Nanobody design against holo-[acyl-carrier-protein] synthase

Target, holo-[acyl-carrier-protein] synthase from Erysipelothrix: MEHLNLQFQIKPGTDIVYMPRFIDKVDDARWITKILTPKEQTLFYRLQSPKRRLEFICGRFAAKEAYSKAKGVGIGEIDFLDVEILADDLGKPVSECMNVSISHDQDYALAMVIVYENI

Starting nanobody, numbered sequentially along the chain: EVQLQASGGGFVQPGGSLRLSCAASGAISNIVKMGWFRQAPGKEREFVSAISVRASVRHYYADSVKGRFTISRDNSKNTVYLQMNSLRAEDTATYYCAWELRDPLGINSIYWGQGTQVTVSS

Modelled complex:
């Protein structure tokens, strides 16, 4: 395939969150509104258990940190509210900012992000 | 291809005001962020202000310009503005606009304008 001359970079980012770090913040609306967009908050509040809610916001936190790492220096600072991660019909996280995957195991949330950028 | 045209610079006395404009033309796709940078002779380009529009509208300012400069946009004209009030000699620089776009294939690009000169002197 002769498209190898297409000039773009594949920029990965990862982040790991120790979820107990945020146990006493997960019910704090002020903190939630700093991390989650209104649409993400709709998804967050539909979850019935505190464990699921903690997993959700820690996963989004990790994904937004991973996005910042993948982007590096760009057009200034990146805030958590600059990034929105919703869900498709299968519940898979999706974003218009990047390709994202989120996993949870025990006390940890992990995110991996891929950004494609023209050079 | 997207092209950016920055304008509105000029000569102004200290304490005066200027309004910069940055108009985008071409295939404007999903706008992620728009911003202003400046570069004085012999110095590195520095961040001035940005507006993020993807998830929610958020405004960012360098500490040196907070309270004096205001960034805004006009969606219908694909234009971003920088209102500069209470100008000081240290604001003298070439001002550049930048737009980050994400195309339908999910590829991000940053486009830069050619710059407009702002000179603040008595």
């Amino acid at each position: 395939m002769e498209h190898l001359n297409l000039q773009f970079q594949i920029k990965p980012g990862t982040d790991i969150v120790y979820m107990p770090r945020f146990i006493d913040k997960v019910d704090d609306a002020r903190w939630i509104t700093k991390i989650l967009t209104p649409k993400e908050q709709t998804l967050f509040y539909r979850l019935q258990s505190p464990k699921r809610r903690l997993e959700f916001i820690c996963g989004r936190f990790a994904a937004k940190e991973a996005y910042s790492k993948a982007k590096g220096v760009g057009i200034g600072e990146i805030d958590f509210l600059d990034v929105e991660i919703l869900a498709d019909d299968l519940g898979k996280p999706v974003s218009e900012c990047m390709n994202v995957s989120i996993s949870h195991d025990q006390d940890y949330a992990l995110a991996m992000v891929i950004v494609y950028e023209n050079i | 291809e997207v092209q950016l045209q920055a304008s509105g610079g000029g000569f102004v006395q200290p304490g005066g005001s200027l309004r910069l404009s940055c108009a985008a033309s071409g295939a404007i796709s999903n706008i992620v962020k728009m911003g202003w940078f400046r570069q004085a002779p012999g110095k590195e380009r520095e961040f001035v202000s940005a507006i993020s529009v993807r998830a929610s509208v958020r405004h960012y300012y360098a500490d040196s310009v907070k309270g004096r400069f205001t960034i805004s946009r006009d969606n219908s004209k694909n234009t971003v503005y920088l209102q500069m009030n209470s100008l000081r000699a240290e604001d003298t620089a070439t001002y550049y606009c930048a737009w980050e776009l994400r195309d339908p294939l999910g590829i991000n690009s940053i486009y830069w304008g050619q710059g407009t000169q702002v000179t603040v002197s008595s």

All structures and changes in binding here come from computation, not from measurement.

Candidate 1. The binder swap is I to E at position 110, in CDR3. Computed binding drops sharply. The isoleucine rests against target I75, while the glutamate variant has no reliable bound structure. A negative charge is probably unwelcome beside that hydrophobic side chain. The starting design remains the parent sequence.

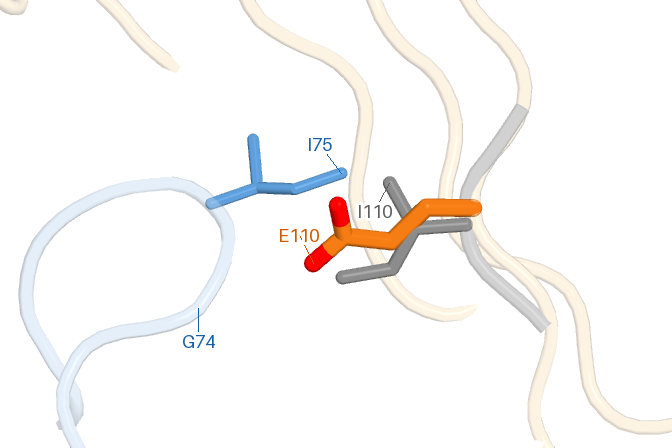
I to E at binder position 110, with the old side chain in gray, the new one in orange, and target G74 and I75 in blue. Throughout, dashed lines are the polar contacts of just the one model drawn; some don't hold up in repeat predictions, and the text doesn't count them.

Candidate 2. Next door in CDR3, the swap is S to R at position 109. Computed binding goes up. Serine touches target N118 and hydrogen bonds to it. Arginine keeps the packing but bonds to the backbone of target N5 instead, and the backbone of binder I110 gains a hydrogen bond to target N118. The longer side chain plausibly ties the loop to both ends of the target chain. R109 enters the parent sequence.

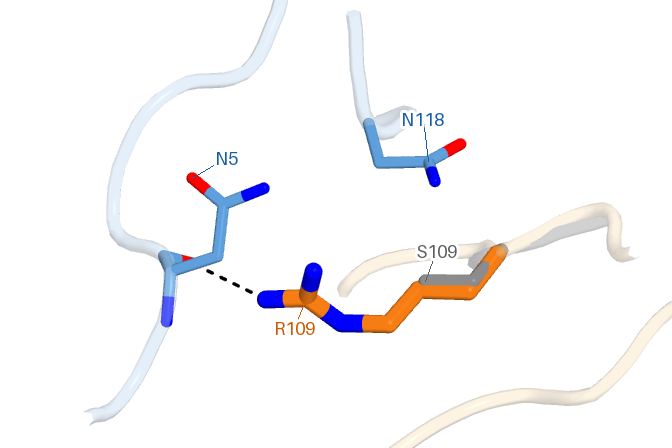
S to R at binder position 109, with target N5 and N118.

Candidate 3. Swapping S to D at position 56, in CDR2, is expected to hurt badly. Serine hydrogen bonds to the backbone of target L81; with aspartate, the binder cannot be placed with confidence. Aspartate lacks serine's hydroxyl donor and brings negative charge toward an acidic stretch of the target, either of which could be responsible. S56 stays.

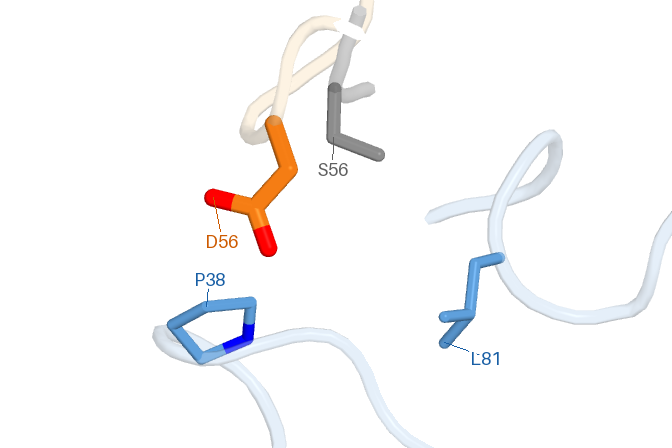
S to D at binder position 56, with target P38 and L81.

Candidate 4. Also in CDR2, the swap is R to T at position 58. Computed binding falls steeply. Arginine lies against target D79 and L81 and forms salt bridges with D79 and D82. The threonine variant yields no dependable complex, and a short, neutral side chain presumably cannot replace those charge pairs. The parent sequence is unchanged.

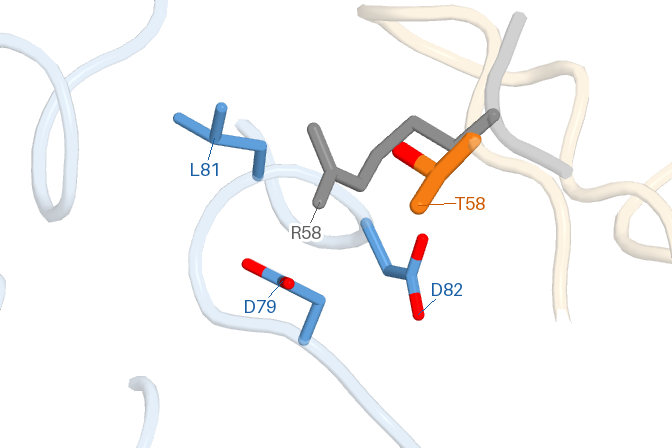
R to T at binder position 58, with target D79, L81 and D82.

Candidate 5. With R to G at position 58, computed binding goes down. Glycine holds none of arginine's contacts with target D79, L81 and D82. However, target D82 gains a salt bridge from binder K33 and packing from binder S52. That partial compensation may be why glycine costs less than threonine. R58 is kept.

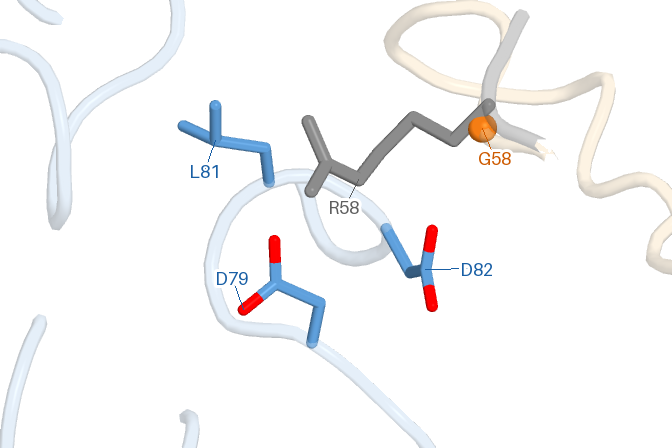
R to G at binder position 58, with target D79, L81 and D82.

Candidate 6. Back in CDR3, N to R at position 108 is expected to hurt severely. Asparagine sits against target V115 and E117, and its backbone hydrogen bonds to the backbones of target Y116 and N118. No trustworthy arrangement emerges for arginine. Repulsion from nearby target K71 is one possible cause. The swap is dropped.

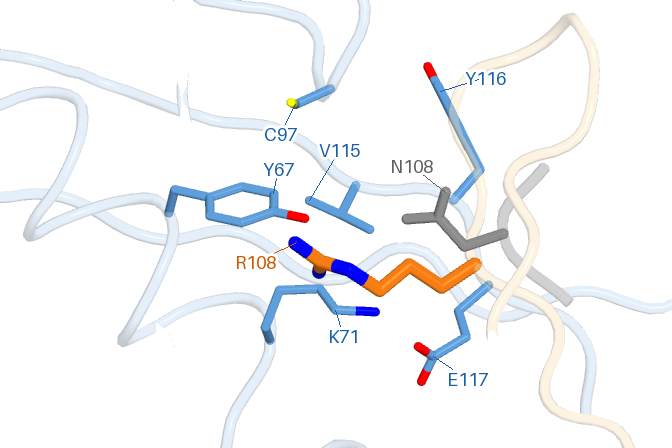
N to R at binder position 108, overlaid on the parent's pose, with target residues including Y67, K71, V115 and E117.

Candidate 7. The swap is N to K at position 108. Computed binding again goes far down. Where asparagine pairs its backbone with target Y116 and N118, lysine leaves the binding mode uncertain. Two basic residues now behave alike, which suggests that this site near target K71 disfavors positive charge. The parent sequence stands.

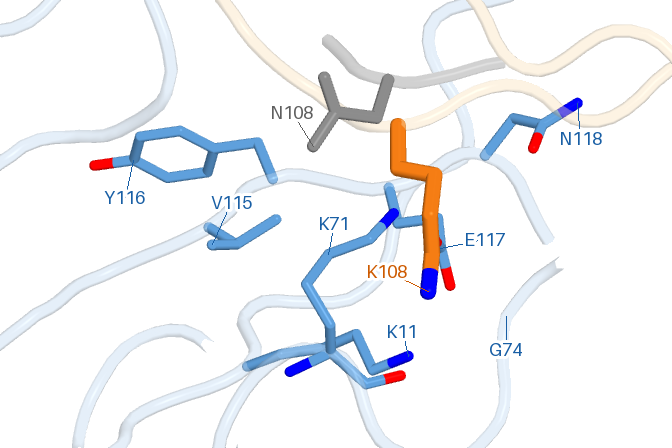
N to K at binder position 108, overlaid on the parent's pose, with target residues including K71, Y116, E117 and N118.

Candidate 8. In CDR2, R to L at position 54 is expected to help. Arginine forms a salt bridge with target E96 and touches C97. Leucine gives up the charge pair and packs against both residues, while binder R102 stops packing against target C97. An exposed salt bridge competes with water and often contributes little, so compact nonpolar contact may be worth more here. L54 joins R109 in the parent sequence.

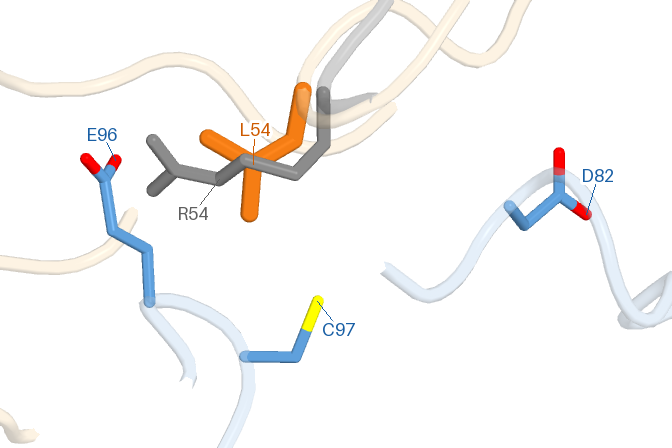
R to L at binder position 54, with target D82, E96 and C97.

Candidate 9. Swapping L to K at position 54 sends computed binding down. Lysine restores the salt bridge to target E96 but loses leucine's packing against E96 and C97. Binder R102 trades its hydrogen bond to the target C97 backbone for packing, and binder K33 gains a salt bridge to target D82. The added charge pairs apparently do not cover the losses. L54 stays.

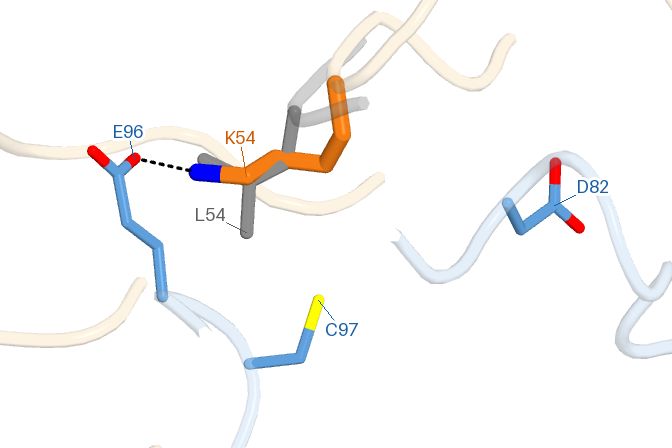
L to K at binder position 54, with target D82, E96 and C97.

Candidate 10. In CDR1, the swap is I to V at position 28. Computed binding is essentially unchanged. Neither residue makes a persistent contact with the target, so trimming one carbon probably leaves the interface undisturbed. The parent sequence keeps I28.

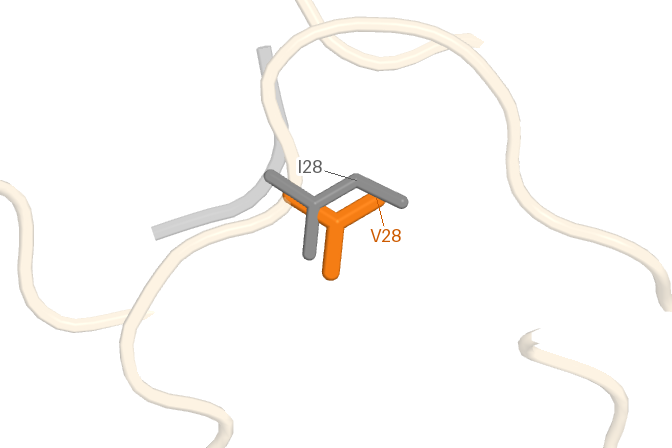
I to V at binder position 28, with no target residue near enough to draw.

Candidate 11. With I to N at position 110, in CDR3, computed binding holds about level. Isoleucine's packing against target I75 and its backbone hydrogen bond to N118 give way to a hydrogen bond with target E117. A close approach of like charges, binder E100 and target E117, also disappears. These effects may cancel, implying that glutamate's earlier penalty owes more to charge than to lost packing. I110 is retained.

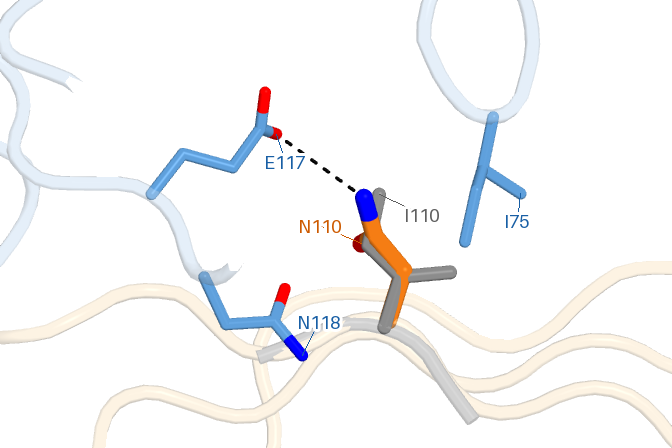
I to N at binder position 110, with target I75, E117 and N118.

Candidate 12. The swap W to H at position 99, in CDR3, is expected to hurt. Both residues only graze target I75, so the contacts do not explain the result. The larger ring might support the loop's shape. W99 stays.

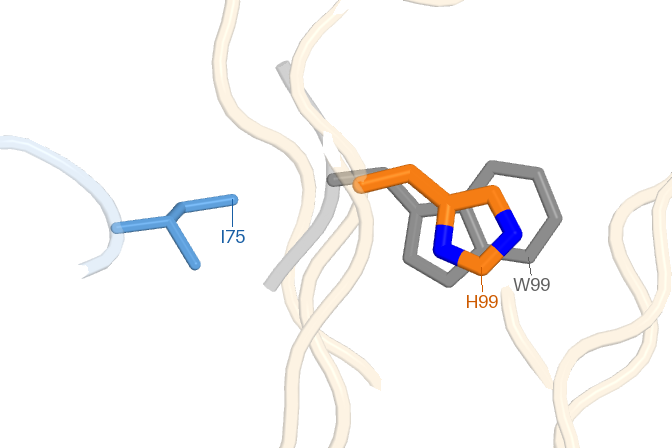
W to H at binder position 99, with target I75.

Candidate 13. Further along CDR3, I to V at position 107 leaves computed binding about the same. Isoleucine lies against target F8, Y116, E117 and N118, and valine keeps all but N118. A smaller branched, hydrophobic residue seems sufficient for this patch. The parent sequence retains I107.

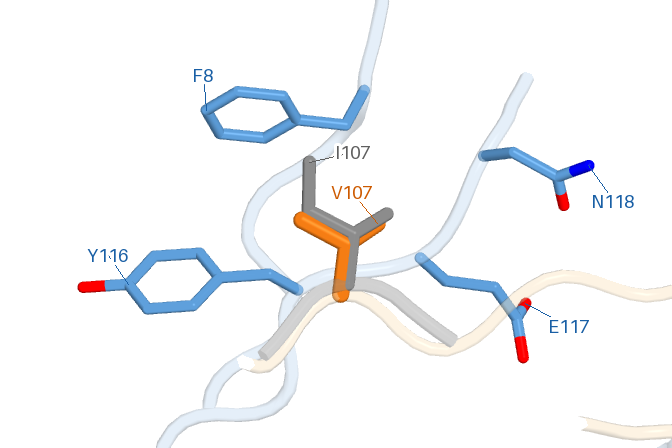
I to V at binder position 107, with target F8, Y116, E117 and N118.

Candidate 14. The swap is N to Y at position 108, in CDR3. Computed binding rises. Tyrosine preserves asparagine's backbone pairing with target Y116 and N118 and its contact with E117. It adds packing against target K71, C97 and V115, plus hydrogen bonds to Y67 and the C97 backbone. Binder E100 now touches target I75, while binder R102 loses its packing against target E96 and its bond to the C97 backbone. The neutral ring appears to fill space that asparagine leaves open, with its hydroxyl finding polar partners. Y108 is carried forward.

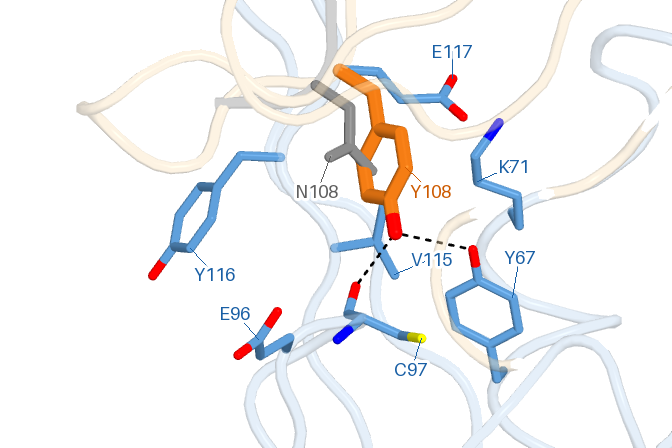
N to Y at binder position 108, with target residues including Y67, K71, C97 and V115.

Candidate 15. In CDR1, K to E at position 33 brings a large fall in computed binding. Lysine leans on target I75 and hydrogen bonds to the backbones of I75 and E77. The glutamate variant has no convincing placement. A carboxylate cannot donate those bonds and is probably repelled by this acidic loop. K33 is kept.

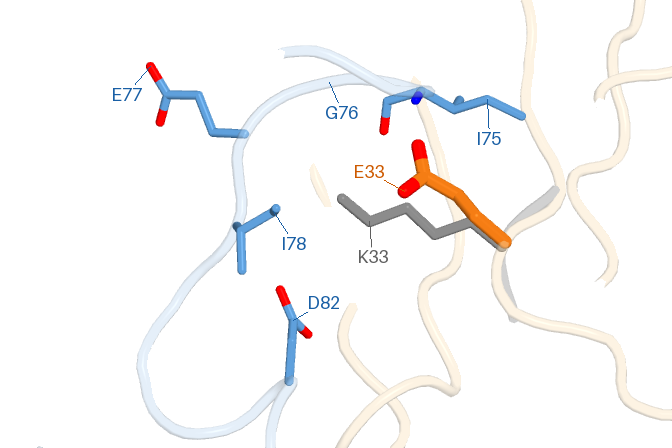
K to E at binder position 33, overlaid on the parent's pose, with target I75, G76, E77, I78 and D82.

Candidate 16. Swapping R to G at position 102, in CDR3, is expected to hurt greatly. Arginine hydrogen bonds to the backbone of target E96; with glycine, the modelled complex becomes unreliable. That bond alone seems little to explain so large an effect, and glycine may also loosen the loop. R102 stays.

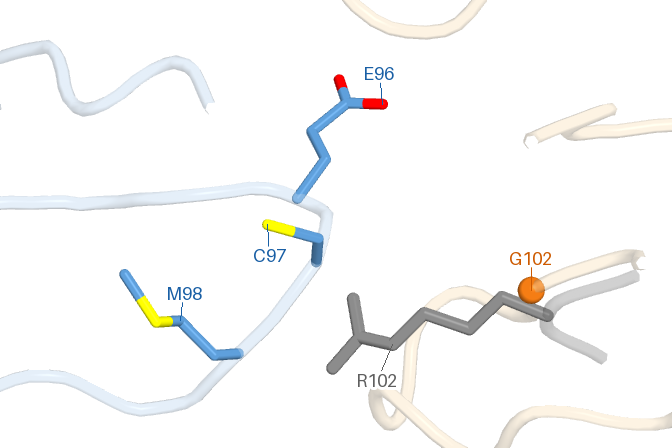
R to G at binder position 102, with target E96, C97 and M98.

Candidate 17. The swap is I to Y at position 107, in CDR3. Computed binding drops heavily. Tyrosine still touches target F8 and Y116 but loses E117 and N118. Binder E100 also comes away from target I75, and binder R109 loses its bond to the target N5 backbone. Since valine is tolerated here, the bulky ring may be displacing the surrounding loop. I107 is retained.

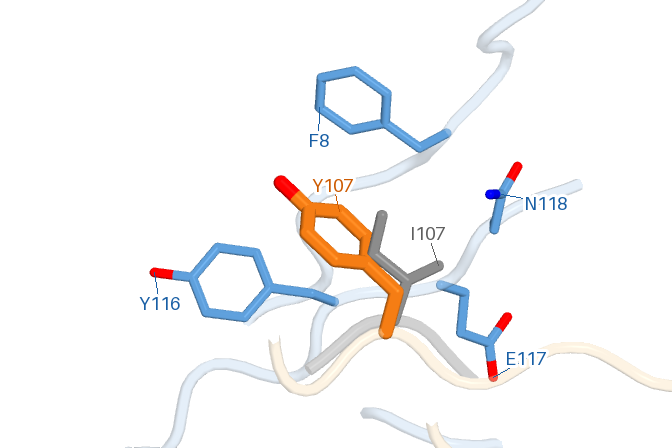
I to Y at binder position 107, with target F8, Y116, E117 and N118.

The best design is candidate 14, combining R to L at position 54, N to Y at position 108 and S to R at position 109. Its computed binding is far above that of the start, and its interface is predicted with confidence.

Final sequence: EVQLQASGGGFVQPGGSLRLSCAASGAISNIVKMGWFRQAPGKEREFVSAISVLASVRHYYADSVKGRFTISRDNSKNTVYLQMNSLRAEDTATYYCAWELRDPLGIYRIYWGQGTQVTVSS

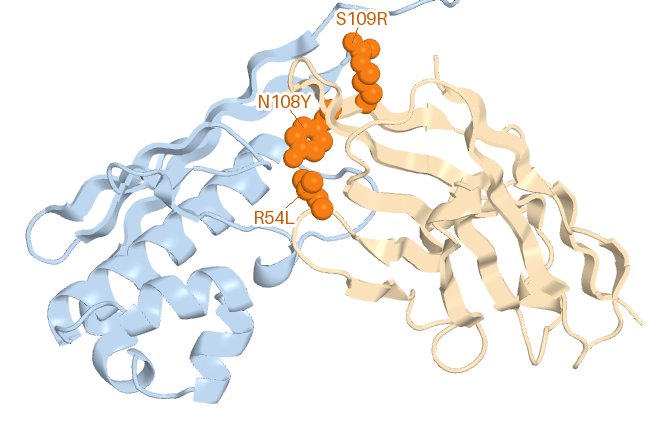
The final complex, with the target pale blue, the binder pale orange, and binder side chains L54, Y108 and R109 as orange spheres.

The predictions favor a binder whose CDR3 pairs backbone to backbone with target Y116 and N118. Along that stretch they prefer isoleucine or valine at binder position 107, tyrosine at 108 to reach target Y67 and C97, and arginine at 109 to reach target N5. Binder F37, A98, E100 and I110 surround target I75, although position 110 also accepts asparagine. Binder F47 covers target G76, and binder E100 pairs with target K71.

Along the target's acidic stretch from E77 to D82, the predictions favor positive charge and hydrogen bond donors: binder K33, S56 and R58, accompanied by the untested S52 and Y60. Beside target E96 and C97, however, leucine at binder position 54 does better than either basic residue tried. The binder changes expected to hurt, and so to avoid, are acidic residues at 33, 56 or 110, basic residues at 108, tyrosine at 107, and the smaller replacements tried for R58, W99 and R102.